# Nanobody mutations against a DUF3848 domain-containing protein

A methionine within reach of all three nanobody binding loops distinguishes this largely helical site on the DUF3848 domain-containing protein of *Roseburia inulinivorans*. All structures and binding outcomes here are computed predictions, not measurements.

Target sequence: MVELYEKIKDCCELELTRRDHQLVKNVKQLIPDIMEFTNMILEPSNFDCDTDMYDTLKAHHMGIIQDLMDGMDNQDEVLVMDSLYGGLLEFISLFLEESE

Starting nanobody: DVQLVESGGGSVQAGGSLRLSCAASGKTSSIKAMGWFRQAPGKEREGVAAGIPVLDYTYYADSVKGRFTVSLDNAENTVYLQMNSLKPEDTALYYCAAGTNFLLFQLDVSYVDYWGQGTQVTVSS

Backbone model:
């Protein structure tokens, strides 16, 4: 999970530094890892919380993935960046903070 | 408003291969995931393989992993299923499926919005 966080962060920060319009291409390399995390979120047995809390977490994650898909489909690098750097990194960080 | 047209079913001996295809037409811009389900007589319809075309991501039921390969053609809204090392227990009616919710990729039948007519796959020992 820490490894995924850092991969996403590095990918987004590379775009912010280079601004070479390779974000969509570079994000495709991360899709297997992002979807592995998504599969973990979609499995309720991985969570020790009530059903309403889990449904809220699941719905939030689904919204992030939908935005990512829309951004990639339309070549909308702003939406891709927002979904990853603002959305998915913050979502993953919820689980990293619990480990502390 | 979405039509799914399947092809490629048939009969084969155990150990053989078949390739299924399914083309979507109509209001295809709403489709977020496509895949394959199957139903043997007396059993519930079960997921086989699916994916999210825009992400080029695929997902498999454990029973077919390593033997079946799903391929997605985002430009043509077409999904393929290459079935290798076929076993008699793979005998079923195979349905193409499409959904407007990407969660179909986990092979959850409740997220299927559109079904094909089904194509029979028969594997004899």
């Amino acid at each position: 999970m820490v490894e995924l966080y850092e991969k996403i962060k590095d990918c987004c920060e590379l775009e912010l530094t280079r601004r070479d319009h390779q974000l969509v291409k570079n994000v495709k390399q991360l899709i297997p890892d992002i979807m592995e995390f998504t599969n973990m979120i979609l499995e309720p047995s991985n969570f020790d919380c009530d059903t309403d809390m889990y449904d809220t977490l699941k719905a939030h994650h689904m919204g992030i993935i939908q935005d990512l898909m829309d951004g990639m489909d339309n070549q909308d690098e702003v939406l891709v960046m927002d979904s990853l750097y603002g959305g998915l990194l913050e979502f993953i960080s919820l689980f990293l903070e619990e480990s502390e | 408003d979405v039509q799914l047209v399947e092809s490629g079913g048939g009969s084969v001996q155990a150990g053989g291969s078949l390739r299924l295809s399914c083309a979507a037409s109509g209001k295809t811009s709403s489709i977020k995931a496509m895949g394959w389900f199957r139903q043997a007589p007396g059993k519930e319809r079960e997921g086989v393989a699916a994916g999210i075309p825009v992400l080029d991501y695929t997902y498999y039921a454990d029973s077919v992993k390593g033997r079946f390969t799903v391929s997605l053609d985002n430009a043509e809204n077409t999904v393929y299923l290459q079935m290798n090392s076929l076993k008699p227990e793979d005998t079923a009616l195979y349905y193409c499926a499409a959904g407007t919710n990407f969660l179909l990729f986990q092979l959850d039948v409740s997220y299927v919005d559109y079904w094909g007519q089904g194509t029979q796959v028969t594997v004899s020992s």

Numbering is sequential along each chain and follows no antibody scheme. The methionine is target M69, initially contacted by binder K32 in CDR1, I52, V54 and L55 in CDR2, and F102 in CDR3. Each candidate mutates the parent sequence, the best design so far, and is compared with it.

## The helical face from M35 to M69

The first candidate changes I to P at position 52 and F to W at 105. I52 rests against target M69, and F105 against target M35, N39 and L42. Checked computationally, the pair looks like a major downgrade. No reliable binding pose emerges. Proline may distort CDR2, or tryptophan may be too bulky.

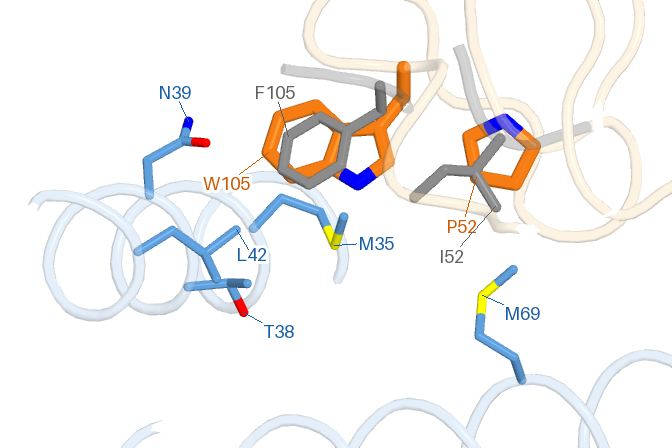
F105W and I52P near target M35, N39, L42 and M69, with old side chains gray, new ones orange and target residues blue. Here and below, any dashes link polar atoms that lie close in one sampled model; only those that persist from model to model count as bonds in the text.

The next mutation is L to E at position 103, where leucine touches target L42 and M62. The variant is predicted to bind far better and becomes the parent sequence. Glutamate keeps both contacts and adds a salt bridge to target K58. Its methylene groups probably stand in for leucine while its charged tip pairs with the lysine.

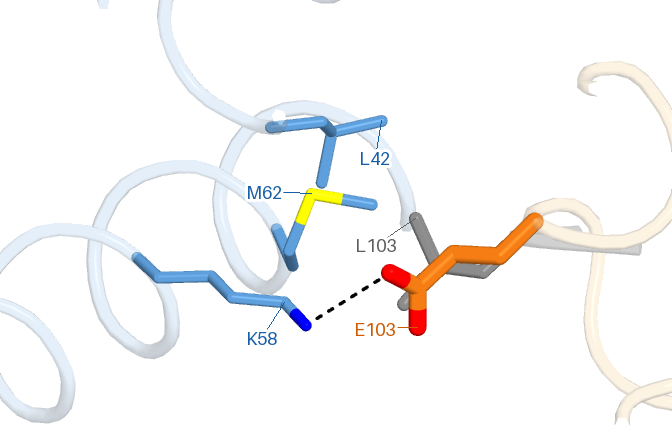
L103E beside target L42, K58 and M62.

## CDR2 beside N39 and M69

One candidate combines I to F at position 52, against target M69, with Y to L at 59, which only grazes target N39. After these mutations, the binder is predicted to bind much more loosely. Its placement becomes uncertain. An aromatic ring may crowd M69, though the loss of Y59 could also be responsible.

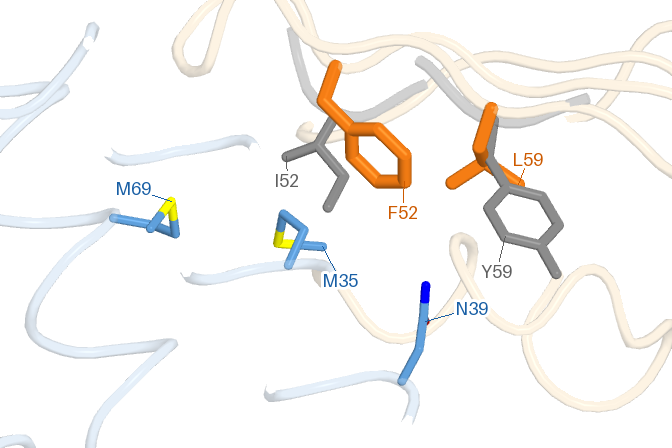
I52F and Y59L with target M35, N39 and M69.

V54 lies against target M69, M72 and D73. Given V to G at position 54, the binder is expected to bind far worse. The model finds no dependable pose, plausibly because glycine removes a nonpolar contact surface and makes the loop more flexible.

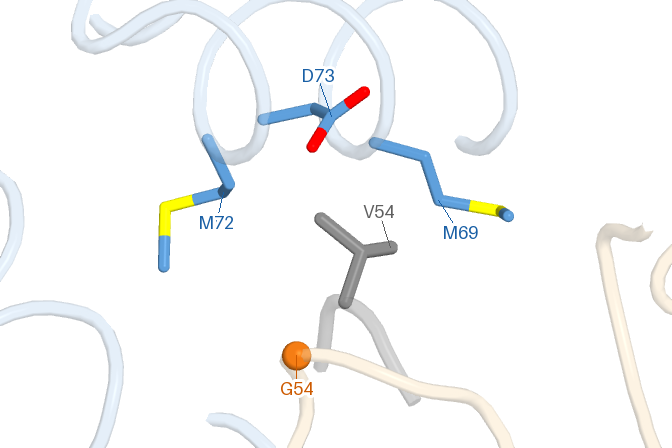
V54G laid onto the earlier design's pose, near target M69, M72 and D73.

## CDR3 along M35, N39 and L42

This candidate changes F to Y at position 105, against target M35, N39 and L42, and S to D at 110, which has no lasting target contact. Predicted binding moves upward, and both mutations are carried forward. Tyrosine keeps the M35 and L42 contacts and hydrogen-bonds to N39, while D110 stays out of steady contact. The hydrogen bond is a plausible cause, although the mutations are not tested separately.

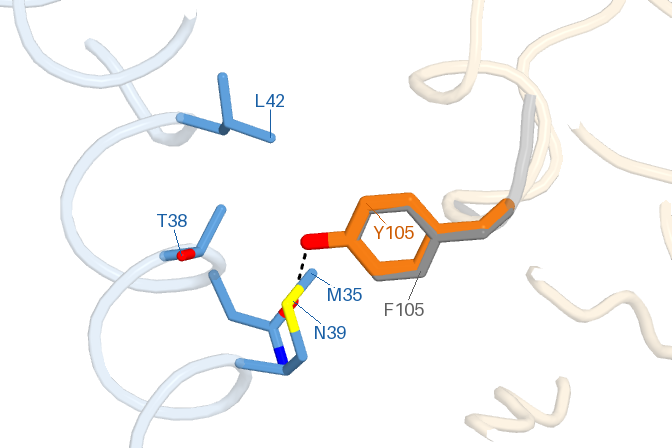
F105Y among target M35, T38, N39 and L42.

F to I at position 102 comes with Y back to F at 105. F102 covers target M62, I65 and M69, and Y105 hydrogen-bonds to target N39. Binding is expected to decrease relative to the parent sequence. That hydrogen bond disappears, I102 misses I65, and binder E103 loses target M62. The result fits a useful role for the tyrosine hydroxyl without isolating it.

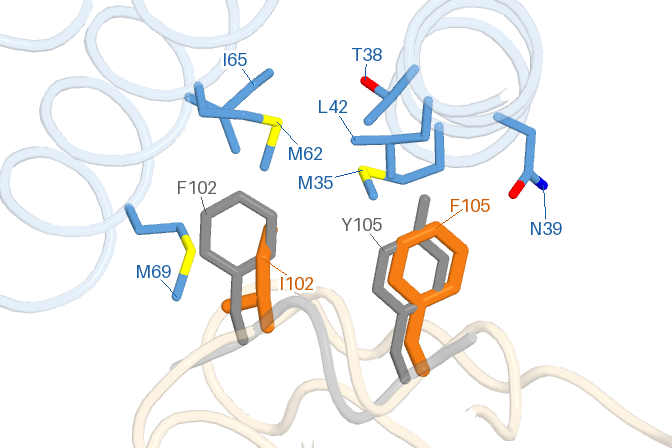
Y105F and F102I with target M35, N39, L42, M62, I65 and M69.

Y to W at position 105 alone replaces the ring that contacts target M35, N39 and L42. In the model, this looks like a large step down. Tryptophan keeps the hydrogen bond and also reaches target T38, M62 and M69. However, binder F102 loses target M62 and I65, and binder V54 loses M69. Despite new contacts elsewhere, the larger ring seems to displace its neighbors.

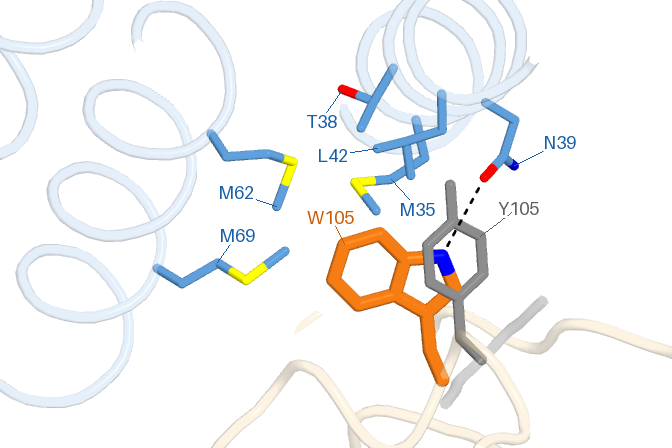
Y105W among target M35, T38, N39, L42, M62 and M69.

## Both loops around M69

V to A at position 54 is paired with F to I at 102. In the parent sequence, V54 touches target M69 and D73, and F102 touches target M62, I65 and M69. The variant is predicted to bind worse. Both replacements keep those partners, and binder K32 gains a salt bridge to target D70, so the contacts do not explain the decline.

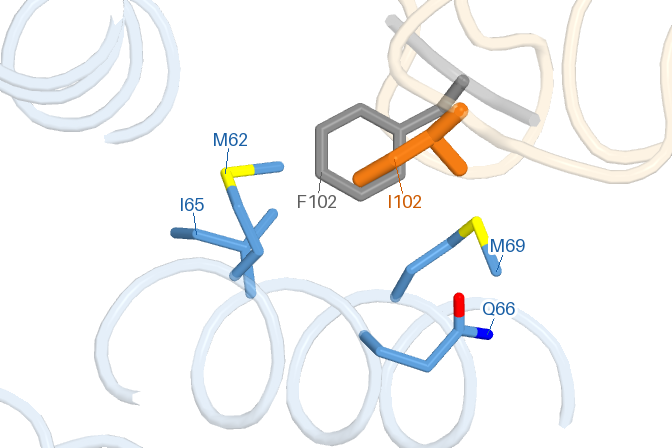
F102I beside target M62, I65, Q66 and M69.

The following candidate has L to G at position 55 and Q to T at 106. L55 sits against target I31 and M69, while Q106 hydrogen-bonds to target N39 and touches L42. The binder is then expected to bind much more loosely. Both new residues only brush the target, and binder E103 loses its salt bridge to target K58. Shortening side chains in both loops may unseat the binder, even though its K32 now pairs with target D70 and D73.

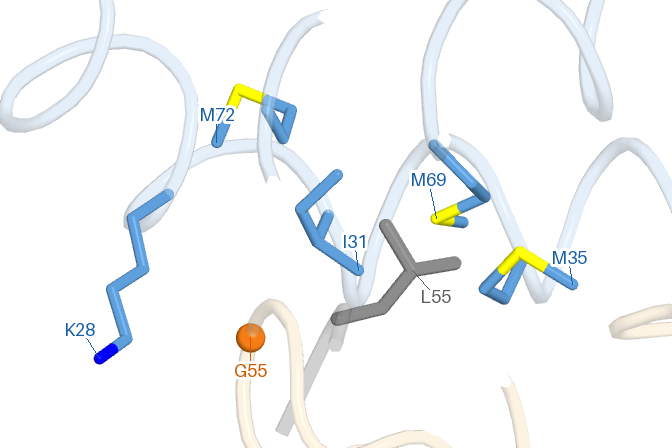
L55G near target K28, I31, M35, M69 and M72.

V to I at position 54, beside target M69 and D73, accompanies Y to G at 59, at the fringe of target N39. With these mutations, the binder is predicted to bind far worse. I54 adds target M72, and G59 has no steady contact. These small shifts hardly explain the drop, though Y59 may help support CDR2.

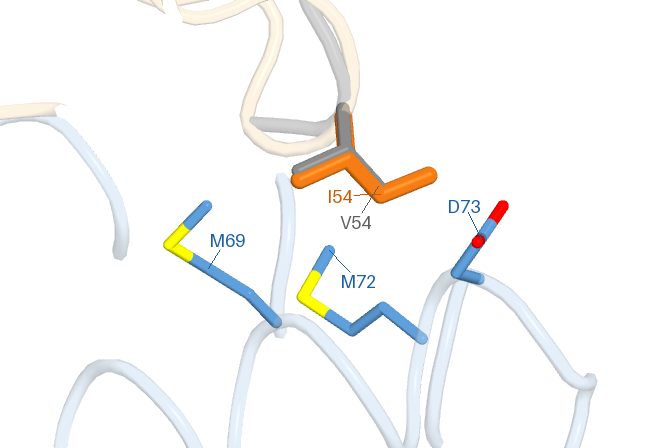
V54I against target M69, M72 and D73.

Another candidate changes F to A at position 102, against target M62, I65 and M69, and Q to N at 106, against target N39 and L42. Predicted binding shows no clear movement, and the parent sequence stays. A102 retains only M69, and N106 loses the hydrogen bond. New contacts from binder E103 to target L42 and binder Y105 to target T38 may compensate. Neither original side chain appears indispensable.

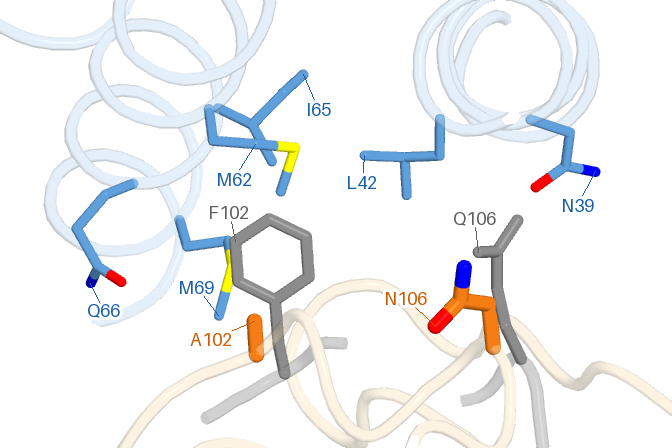
F102A and Q106N with target N39, L42, M62, I65, Q66 and M69.

K to W at position 32 replaces a lysine lying against target M69. Binding is expected to fall sharply. No trustworthy pose results. A rigid indole may fit poorly here, and it cannot form the salt bridges that lysine sometimes makes with target D70 and D73.

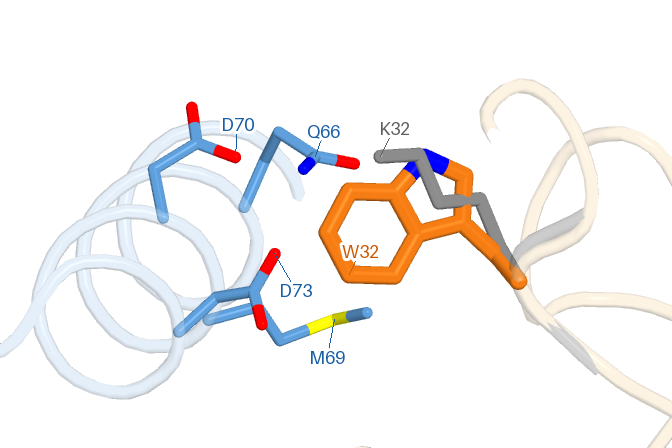
K32W laid onto the earlier design's pose, near target Q66, M69, D70 and D73.

I to G at position 52 and F to Y at 102 both alter contacts with target M69, and F102 also touches target M62 and I65. Computationally, the combination looks like a severe downgrade. The binder has no settled placement. Glycine may leave a cavity, or the added hydroxyl may suit this nonpolar patch poorly.

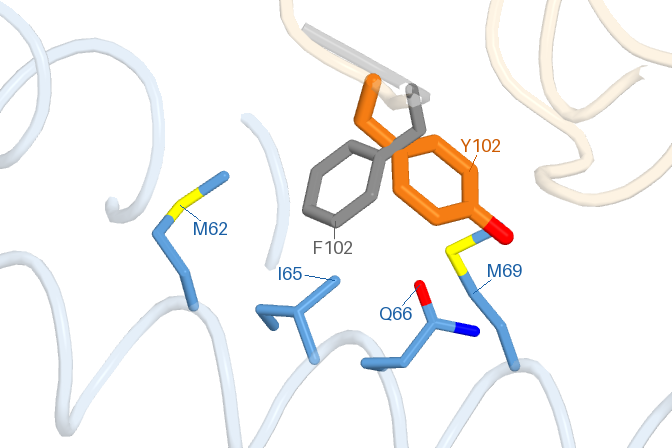
F102Y laid onto the earlier design's pose, beside target M62, I65, Q66 and M69.

## The helix from I31 to N39 and its surroundings

F to Y at position 102, against target M62, I65 and M69, is now paired with Y to A at 57. Y57 covers target I31, P32 and M35 and hydrogen-bonds to N39. This variant is predicted to bind far worse. Again the pose is unresolved. Losing the broad Y57 contact is a plausible cause, but Y102 may contribute.

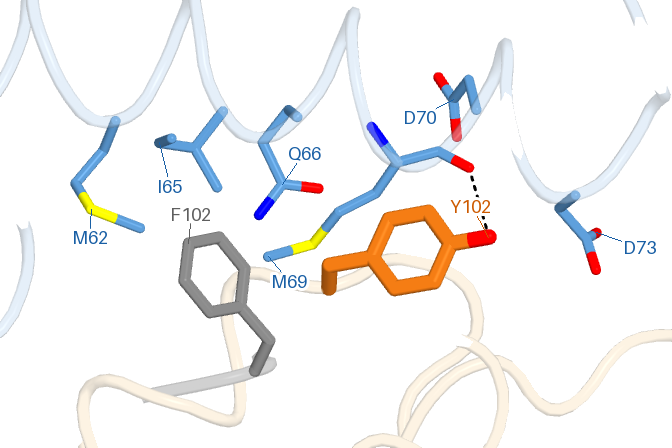
F102Y near target M62, I65, Q66, M69, D70 and D73.

Q to R at position 106 comes with Y to P at 111. Q106 contacts target N39 and L42, whereas Y111 only skims target K58. After these mutations, the binder is predicted to bind more tightly, and both enter the parent sequence. Arginine preserves the N39 hydrogen bond and the L42 contact and adds a salt bridge to target E43. That pairing may explain the gain, although P111, with no steady target contact, could help by stiffening CDR3.

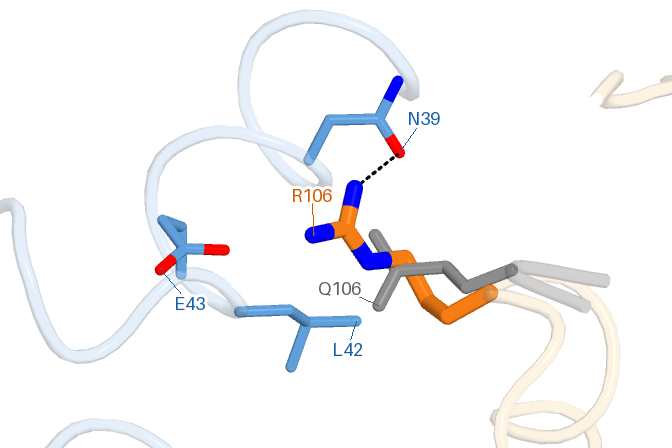
Q106R beside target N39, L42 and E43.

Y to K at position 105 and R to K at 106 replace residues that hydrogen-bond to target N39 and touch L42, with Y105 also meeting M35 and R106 meeting E43. Given both lysines, the binder is expected to bind far worse. It adopts a different pose, with K105 glancing off target D48 and M53 and K106 pairing with target D50. Placing a charge against the nonpolar M35 and L42 probably disfavors the original arrangement.

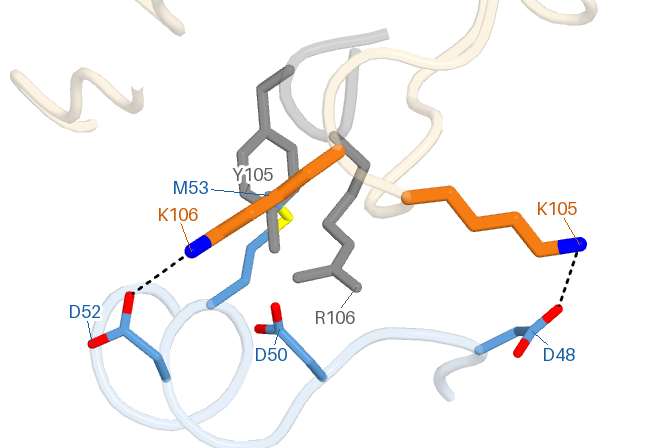
Y105K and R106K, with the old binder laid onto the new pose, near target D48, D50, D52 and M53.

Y to F at position 57 is combined with E to H at 103. Y57 contacts target I31, M35 and N39, and E103 contacts target K58 and M62. Predicted binding moves steeply downward. No credible pose is found. Phenylalanine lacks the hydroxyl for N39 and histidine lacks the negative charge for K58, so either loss could matter.

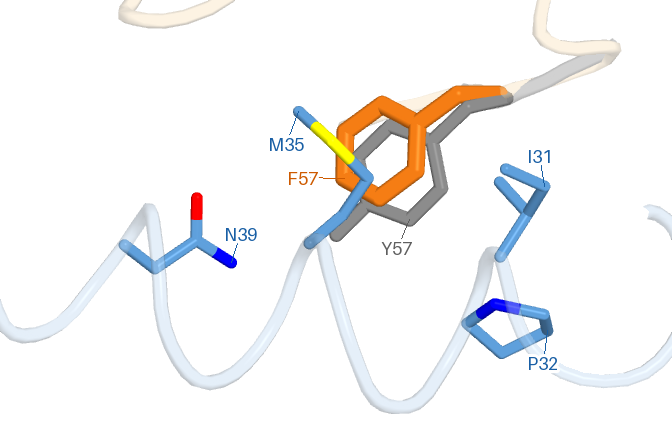
Y57F laid onto the earlier design's pose, near target I31, P32, M35 and N39.

Y to I at position 57 alone replaces the tyrosine spanning target I31, M35 and N39. Binding is expected to drop far below that of the parent sequence. The model cannot place the binder reliably, which suggests that a nonpolar side chain without the ring and hydroxyl is insufficient here.

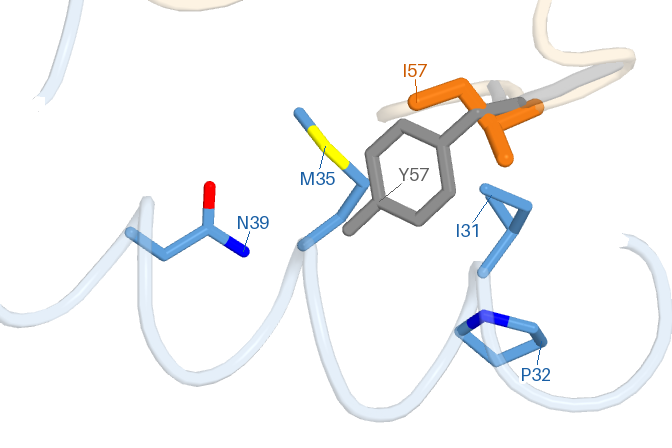
Y57I laid onto the earlier design's pose, near target I31, P32, M35 and N39.

## The assembled interface

The best design carries L to E at position 103, F to Y at 105, Q to R at 106, S to D at 110 and Y to P at 111. It is predicted to bind far better than the starting nanobody, with a confidently modelled interface.

Final nanobody: DVQLVESGGGSVQAGGSLRLSCAASGKTSSIKAMGWFRQAPGKEREGVAAGIPVLDYTYYADSVKGRFTVSLDNAENTVYLQMNSLKPEDTALYYCAAGTNFELYRLDVDPVDYWGQGTQVTVSS

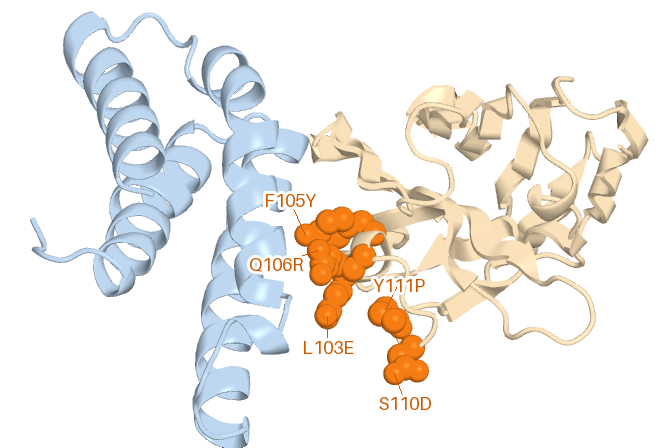
The final complex, with the target pale blue, the binder pale orange and side chains that differ from the start as orange spheres.

## What the target favors

The predictions favor nonpolar coverage of the target's methionines, with polar partners around them. Binder K32, I52, V54, L55 and F102 surround target M69, although alanine is tolerated at 102 alongside N106. Tyrosines at binder 57 and 105 each touch target M35 and hydrogen-bond to N39. Glutamate at 103, opposite target K58, gives the clearest gain, and arginine at 106 appears to suit target E43.

The predictions disfavor tryptophan at binder 32 or 105, glycine at 54 and isoleucine at 57. Candidates that replace I52, L55 or Y59, put tyrosine at 102, or put lysines at 105 and 106 also fare poorly, though always as paired mutations. Extra contacts alone do not ensure better predicted binding, so added bulk that displaces neighboring side chains is best avoided.